# Substitutions in a nanobody against SpoIIAA-like

The target was the SpoIIAA-like protein from Zunongwangia.

Target sequence: MNLIKFKDFQLKFAPTFMQLEIFHEGHYGVEDYKECLRLKLDVYGDKKIGIVVRRINAEDRYSFDPMLLLSGNKSIEKHANWVVLVSDKFSDKLNLKFVQIFTSLYCLSFADYNEALAFINSGSLPVL

Starting nanobody, numbered sequentially along the chain: EVQLVESGGGLVQAGGSLRLSCVASGIGANVDFMAWYRQPPGNERDWVATILGDEIKYADSVKGRFTVSRDNAKNTLYLQMNSLEPEDTATYYCWDLRRQIWGQGTLVTVSS

This is the structural model for those sequences.
């Protein structure tokens, strides 16, 4: 199975990264994170992977719970080493900036999905 | 609906100080997860500082000169700016991370 669908987002599983695809004007909270982590463990085990984040509909608003960035929520750093954001929205770039500021994850953004995939497939991202 | 209103901007000589305020109002308003940004004339908005609960982070360009604080009883976020330089000239905005909204901005002009 390559796709699992939730109310406001869906997951796709690639060999070295998990792709979070946001649809609808939704909110990504602590419970969504816990479910995504369980699925990451089922598919990838303890292996550190990349995370790709993109919108299905560029016009939908997206938010996440800032409590996910607090220092007491460090589990993401054990399971991921980079985040690639695919978006041309200023608010998405701001959210990525906060991920970069408050975590050890290596963060990049691209406006174009195919450009992001080409970069990921080139092997230029760090192995942590 | 929550609104953010910045104030405290003005004209100041290099080496001077200013304190900016950002008041959050409306049902459910708070200042728990907030950031300061600035937009120099003709440039993009640049990150200045973020307060995330009890954790505070600063851009390297303002560390040691700027201090973020808040008064939860007044739903007010502050930016104390000391040792101002002409390069600090910008419109300063507050940003609510949870609600993804901006204030209208307050202009700071630092003259040499």
């Amino acid at each position: 199975m390559n796709l699992i669908k939730f109310k406001d987002f869906q997951l796709k599983f690639a060999p070295t990264f998990m792709q979070l695809e946001i649809f609808h004007e939704g909110h990504y909270g602590v419970e969504d994170y816990k479910e995504c982590l369980r699925l990451k463990l089922d598919v990838y085990g303890d292996k550190k992977i990349g995370i790709v984040v993109r919108r299905i509909n560029a016009e939908d608003r997206y938010s996440f719970d800032p409590m996910l960035l607090l220092s007491g929520n460090k589990s993401i750093e054990k399971h991921a080493n980079w985040v690639v954001l695919v978006s041309d929205k200023f608010s998405d770039k701001l959210n990525l900036k906060f991920v970069q500021i408050f975590t050890s994850l290596y963060c990049l953004s691209f406006a174009d999905y195919n450009e992001a995939l080409a970069f990921i497939n080139s092997g230029s991202l760090p192995v942590l | 609906e929550v609104q953010l209103v910045e104030s405290g901007g003005g004209l100041v000589q290099a080496g001077g100080s200013l304190r900016l305020s950002c008041v959050a109002s409306g049902i459910g308003a708070n200042v728990d997860f907030m950031a300061w940004y600035r937009q120099p004339p003709g440039n993009e908005r640049d990150w200045v500082a973020t307060i995330l609960g009890d954790e505070i982070k600063y851009a390297d360009s303002v560390k040691g000169r700027f201090t973020v604080s808040r008064d939860n009883a007044k739903n007010t976020l502050y930016l104390q700016m000391n040792s101002l330089e002409p390069e600090d000239t910008a419109t300063y905005y507050c940003w609510d991370l949870r609600r993804q909204i901006w204030g209208q901005g307050t202009l700071v002009t630092v003259s040499s």

Every structure and binding outcome here was predicted by computation, and none was measured.

## L to F at position 52

Bearing the L to F substitution at position 52, the binder was predicted to bind less strongly. In CDR2, L52 had nestled among the target's P66, L69, L70 and F102. The variant could not be placed reliably, perhaps because a rigid ring was too bulky there, so the starting design remained the parent.

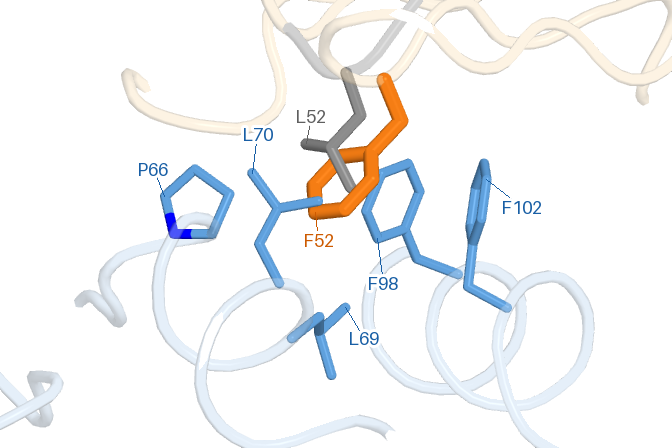
L to F at position 52, with the old side chain gray, the new one orange, and target P66, L69, L70, F98 and F102 blue. Dashes in these pictures mark polar contacts in a single prediction; the text counts only contacts that most of the models share.

## Q to T at position 100

Q to T at position 100 gave a binder predicted to be on par with the parent. Q100 in CDR3 had hydrogen-bonded to target N95, whereas the shorter threonine only grazed target S91 and N95. That bond apparently mattered little, and the parent was kept.

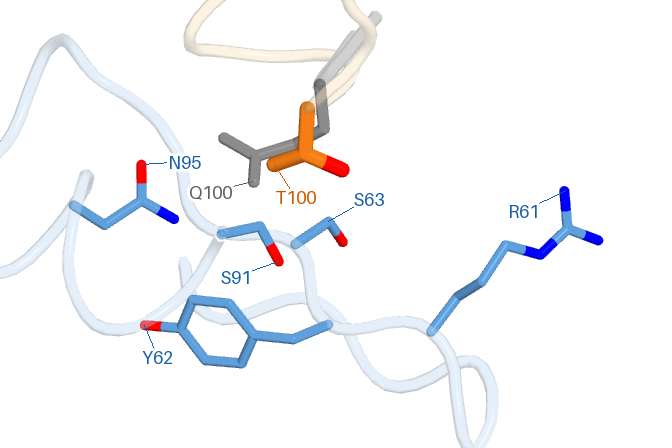
Q to T at position 100, near target R61, Y62, S63, S91 and N95.

## R to D at position 99

Relative to the parent, R to D at position 99 seemed to leave predicted complex formation unaffected. This CDR3 arginine had just brushed target R61, and aspartate made no lasting contact. The salt bridge from binder R98 to target D65 also disappeared, suggesting it was dispensable. The substitution was not adopted.

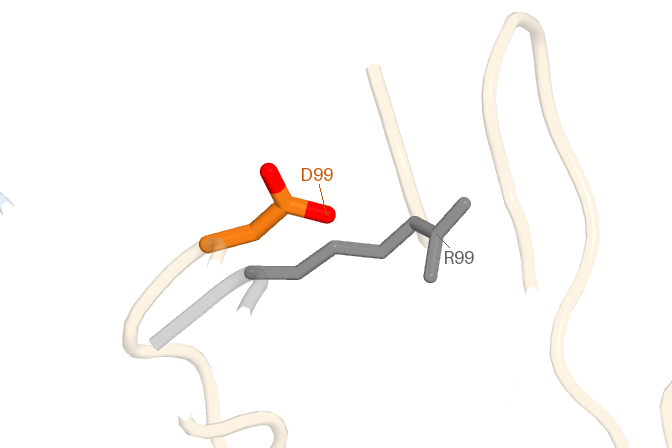
R to D at position 99, with no target residue close enough to draw.

## L to K at position 97

Predicted binding after L to K at position 97 was worse than the parent's. L97 in CDR3 had rested against target F98, and the variant had no dependable binding geometry. Burying a charge beside that ring was probably costly, and leucine stayed.

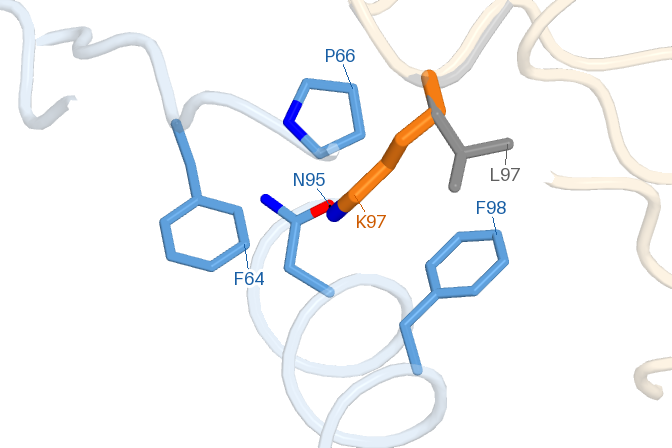
L to K at position 97, near target F64, P66, N95 and F98.

## V to T at position 31 and E to K at position 55

With V to T at position 31 and E to K at position 55, the binder was expected to bind less strongly. V31 in CDR1 had made no stable contact, while E55 in CDR2 had hydrogen-bonded to target S71, including its backbone. Losing that acceptor is a plausible cause, but the variant's placement was uncertain and the two effects could not be separated. Neither substitution was kept.

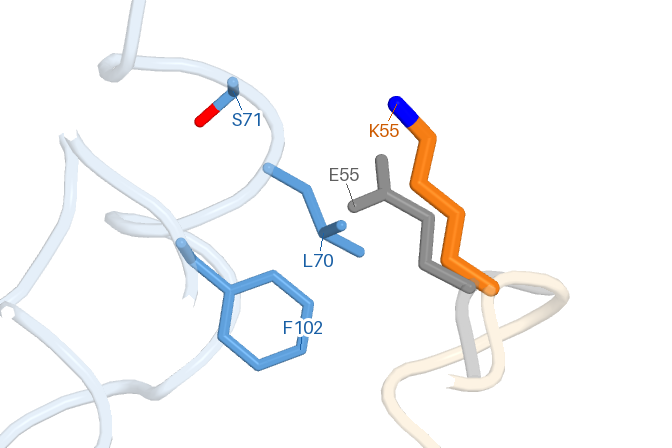
E to K at position 55, near target L70, S71 and F102.

## W to Y at position 95

W to Y at position 95 yielded a better predicted binder, which became the parent. Like tryptophan, this CDR3 tyrosine lay against target L94 and F98. Meanwhile, binder Q100 lost its hydrogen bond to target N95, and binder W102 lost contact with target L94. A smaller aromatic ring may have fitted more comfortably, but the contacts did not explain the gain.

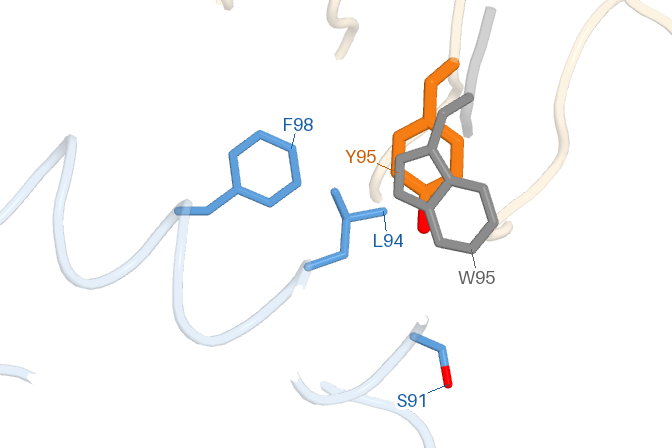
W to Y at position 95, near target S91, L94 and F98.

## L to R at position 52 and R to N at position 98

Compared with the parent, L to R at position 52 plus R to N at position 98 strongly disfavored the modelled complex, and both were dropped. L52 had touched target L69 and F102, while R98 in CDR3 had paired with target D65 and leaned on P66. No convincing arrangement emerged. A charge amid nonpolar residues may have hurt, although either substitution could have been responsible.

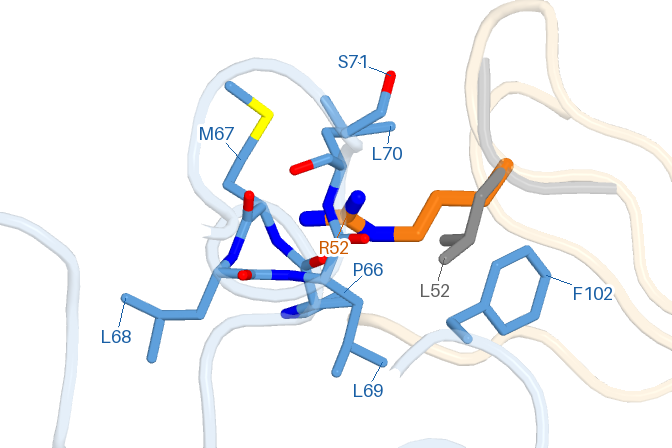
L to R at position 52, overlaid on the parent's pose near target P66, L69, L70 and F102.

## Y to R at position 95

Computed binding after Y to R at position 95 was far worse than the parent's, so tyrosine stayed. Its ring had covered target L94 and F98, and the variant could not be positioned with confidence. A flexible, charged side chain presumably suited this hydrophobic patch poorly.

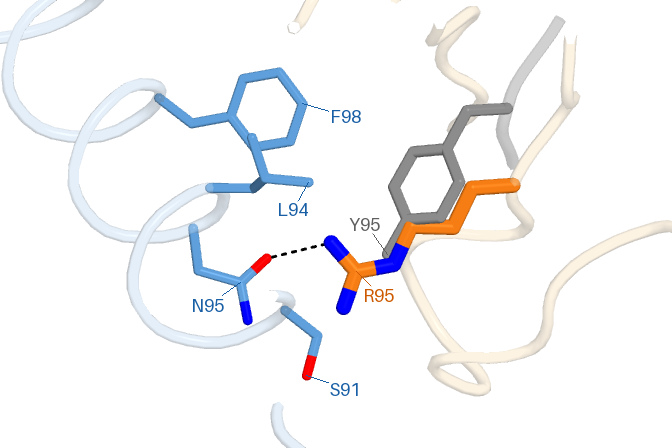
Y to R at position 95, near target S91, L94, N95 and F98.

## R to Y at position 98

Carrying R to Y at position 98, the binder was predicted to bind more strongly and became the parent. Tyrosine gave up the salt bridge to target D65, kept contact with P66 and reached H27. Binder Q100 also settled against target S63. This site seemed to reward a broad ring more than a complementary charge.

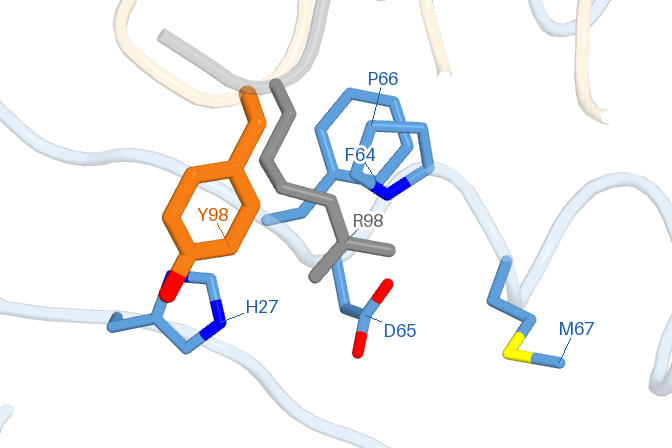
R to Y at position 98, near target H27, D65 and P66.

## A to V at position 35 and Y to N at position 98

A to V at position 35 with Y to N at position 98 made a much poorer predicted binder, which was discarded. A35 in CDR1 had met target F98, and binder Y98 had met target H27 and P66. Valine may have crowded the first site, or asparagine underfilled the second, but there was no reliable structure to distinguish these explanations.

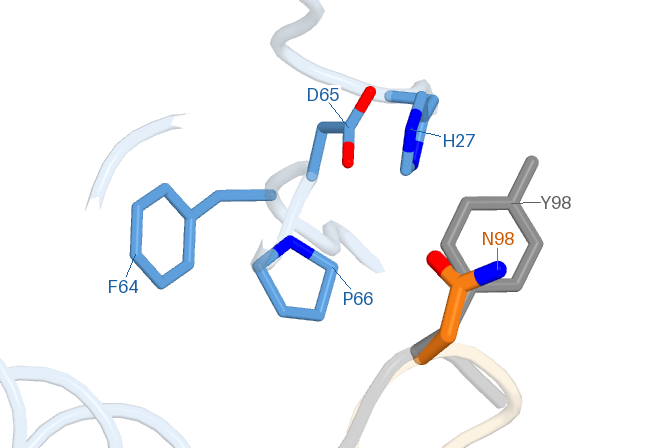
Y to N at position 98, near target H27, F64, D65 and P66.

## Y to R at position 95 and Q to L at position 100

Against the parent, Y to R at position 95 with Q to L at position 100 appeared to hinder predicted complex formation greatly. Binder Y95 had contacted target L94 and F98, and binder Q100 target S63; the new contacts were unresolved. Arginine alone had already caused a large loss and probably sufficed here, leaving leucine's effect unknown. The parent stood.

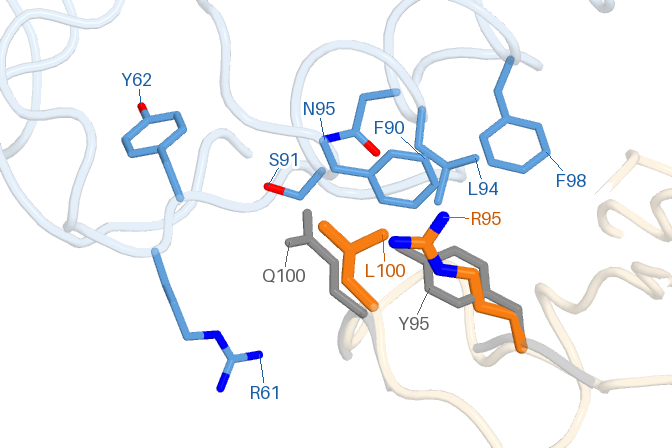
Y to R at position 95 and Q to L at position 100, overlaid on the parent's pose near target Y62, L94, N95 and F98.

## Y to I at position 95

Modelled binding after Y to I at position 95 fell below the parent's. Isoleucine only skimmed target L94 and no longer reached F98, while binder Q100 lost contact with target S63. Hydrophobicity alone seemed insufficient without a ring to span the patch, and tyrosine was retained.

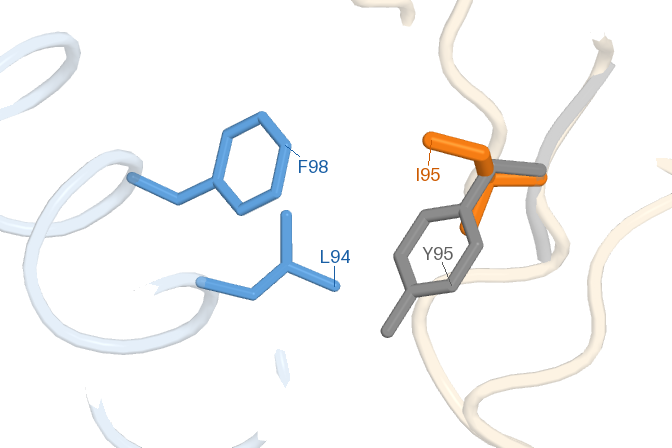
Y to I at position 95, near target L94 and F98.

## G to L at position 53 and L to V at position 97

Bearing G to L at position 53 and L to V at position 97, the binder was predicted to bind more strongly, and both were carried forward. Where glycine had made no consistent contact, L53 in CDR2 reached target L70. V97 kept leucine's contact with target F98 and added P66, which binder L52 also regained. Broader nonpolar contact probably helped, but neither substitution was tested alone.

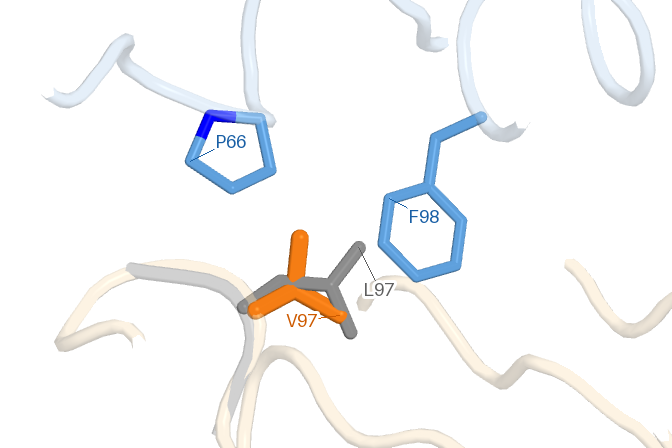
L to V at position 97, near target P66 and F98.

## E to M at position 55

E to M at position 55 produced a far poorer predicted binder and was rejected. Glutamate had lain against target L70 and S71 and hydrogen-bonded to the latter; methionine touched target F102 instead. Binder L52 and L53 gained contacts with target L70 and M67, respectively, but these apparently could not replace the polar anchor.

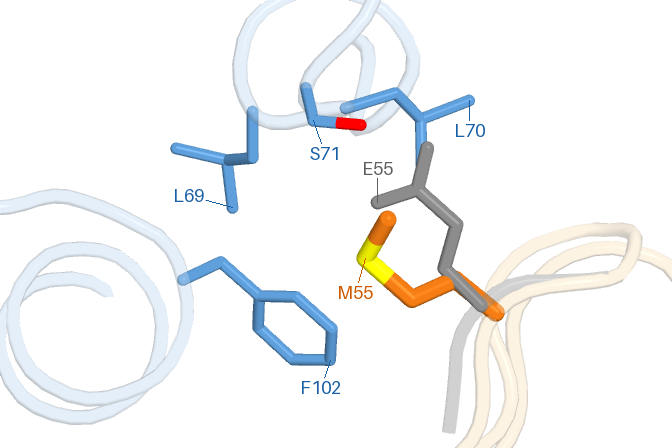
E to M at position 55, near target L69, L70, S71 and F102.

## F to W at position 33 and T to D at position 50

Relative to the parent, F to W at position 33 with T to D at position 50 sharply disfavored the computed complex, and neither was kept. F33 in CDR1 had covered target P66 and M67, and T50 in CDR2 had adjoined target F98 and F102. The variant found no trustworthy orientation, possibly because of excess bulk, a buried carboxylate, or both.

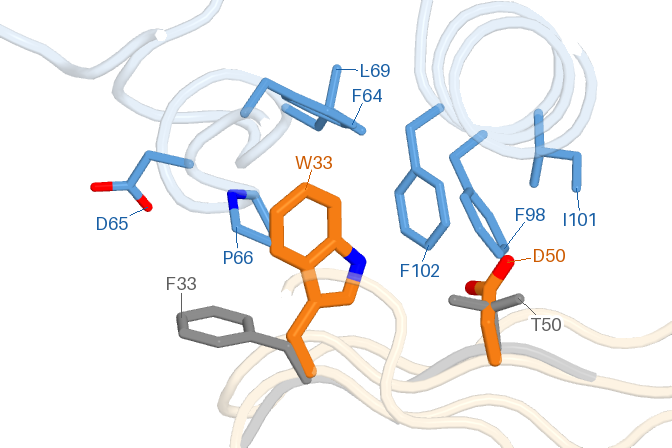
F to W at position 33 and T to D at position 50, overlaid on the parent's pose near target P66, F98 and F102.

## V to W at position 97

Predicted binding after V to W at position 97 was far worse than the parent's. Valine had fitted between target P66 and F98, a space probably too tight for tryptophan, although the variant's own contacts could not be established. Valine remained.

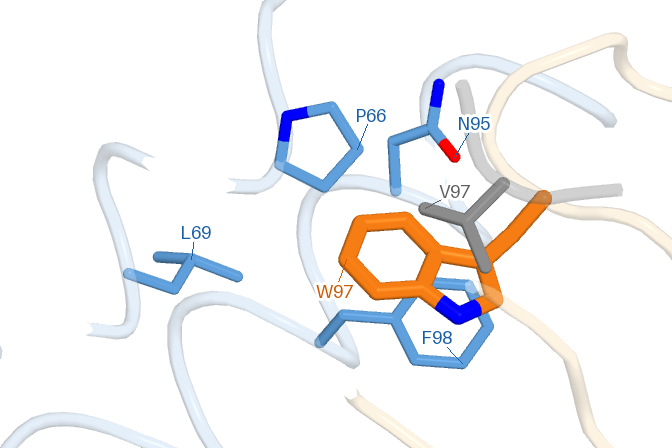
V to W at position 97, near target P66, L69, N95 and F98.

## The resulting design

The best design combined G to L at position 53, W to Y at position 95, L to V at position 97 and R to Y at position 98. It was predicted to bind far better than the starting nanobody, with moderate confidence in its interface.

Final sequence: EVQLVESGGGLVQAGGSLRLSCVASGIGANVDFMAWYRQPPGNERDWVATILLDEIKYADSVKGRFTVSRDNAKNTLYLQMNSLEPEDTATYYCYDVYRQIWGQGTLVTVSS

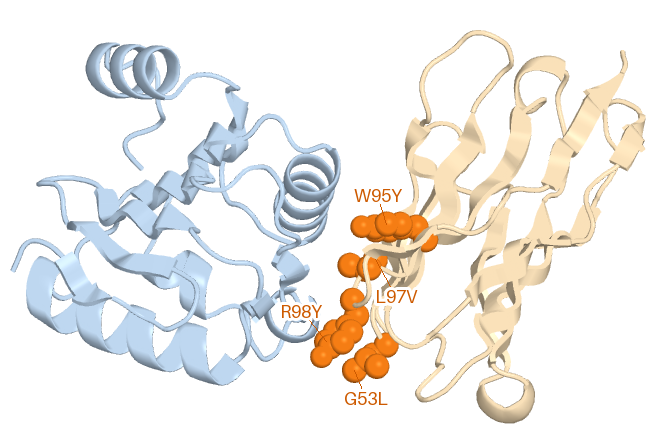
The final complex, with the target pale blue, the binder pale orange and the substituted side chains as orange spheres.

## What this target wants from a binder

The predictions favored well-fitted nonpolar contact with two helical patches on the target: P66, M67, L69 and L70, and L94, F98, I101 and F102. In CDR3, they preferred an aromatic ring at 95, especially tyrosine, a modest aliphatic side chain at 97, and tyrosine over arginine at 98. In CDR2, they favored leucine at 52 and glutamate at 55, hydrogen-bonded to target S71. The benefit of binder L53 was seen only together with V97.

Binder F33, A35, Y37, W47, T50, K57 and W102 supplied further contacts, though none was varied alone, while positions 99 and 100 each tolerated a substitution. The predictions argued against positive charge at 95 or 97, bulky rings at 52 or 97, and trading the hydrogen bonds at 55 for more hydrophobic contact.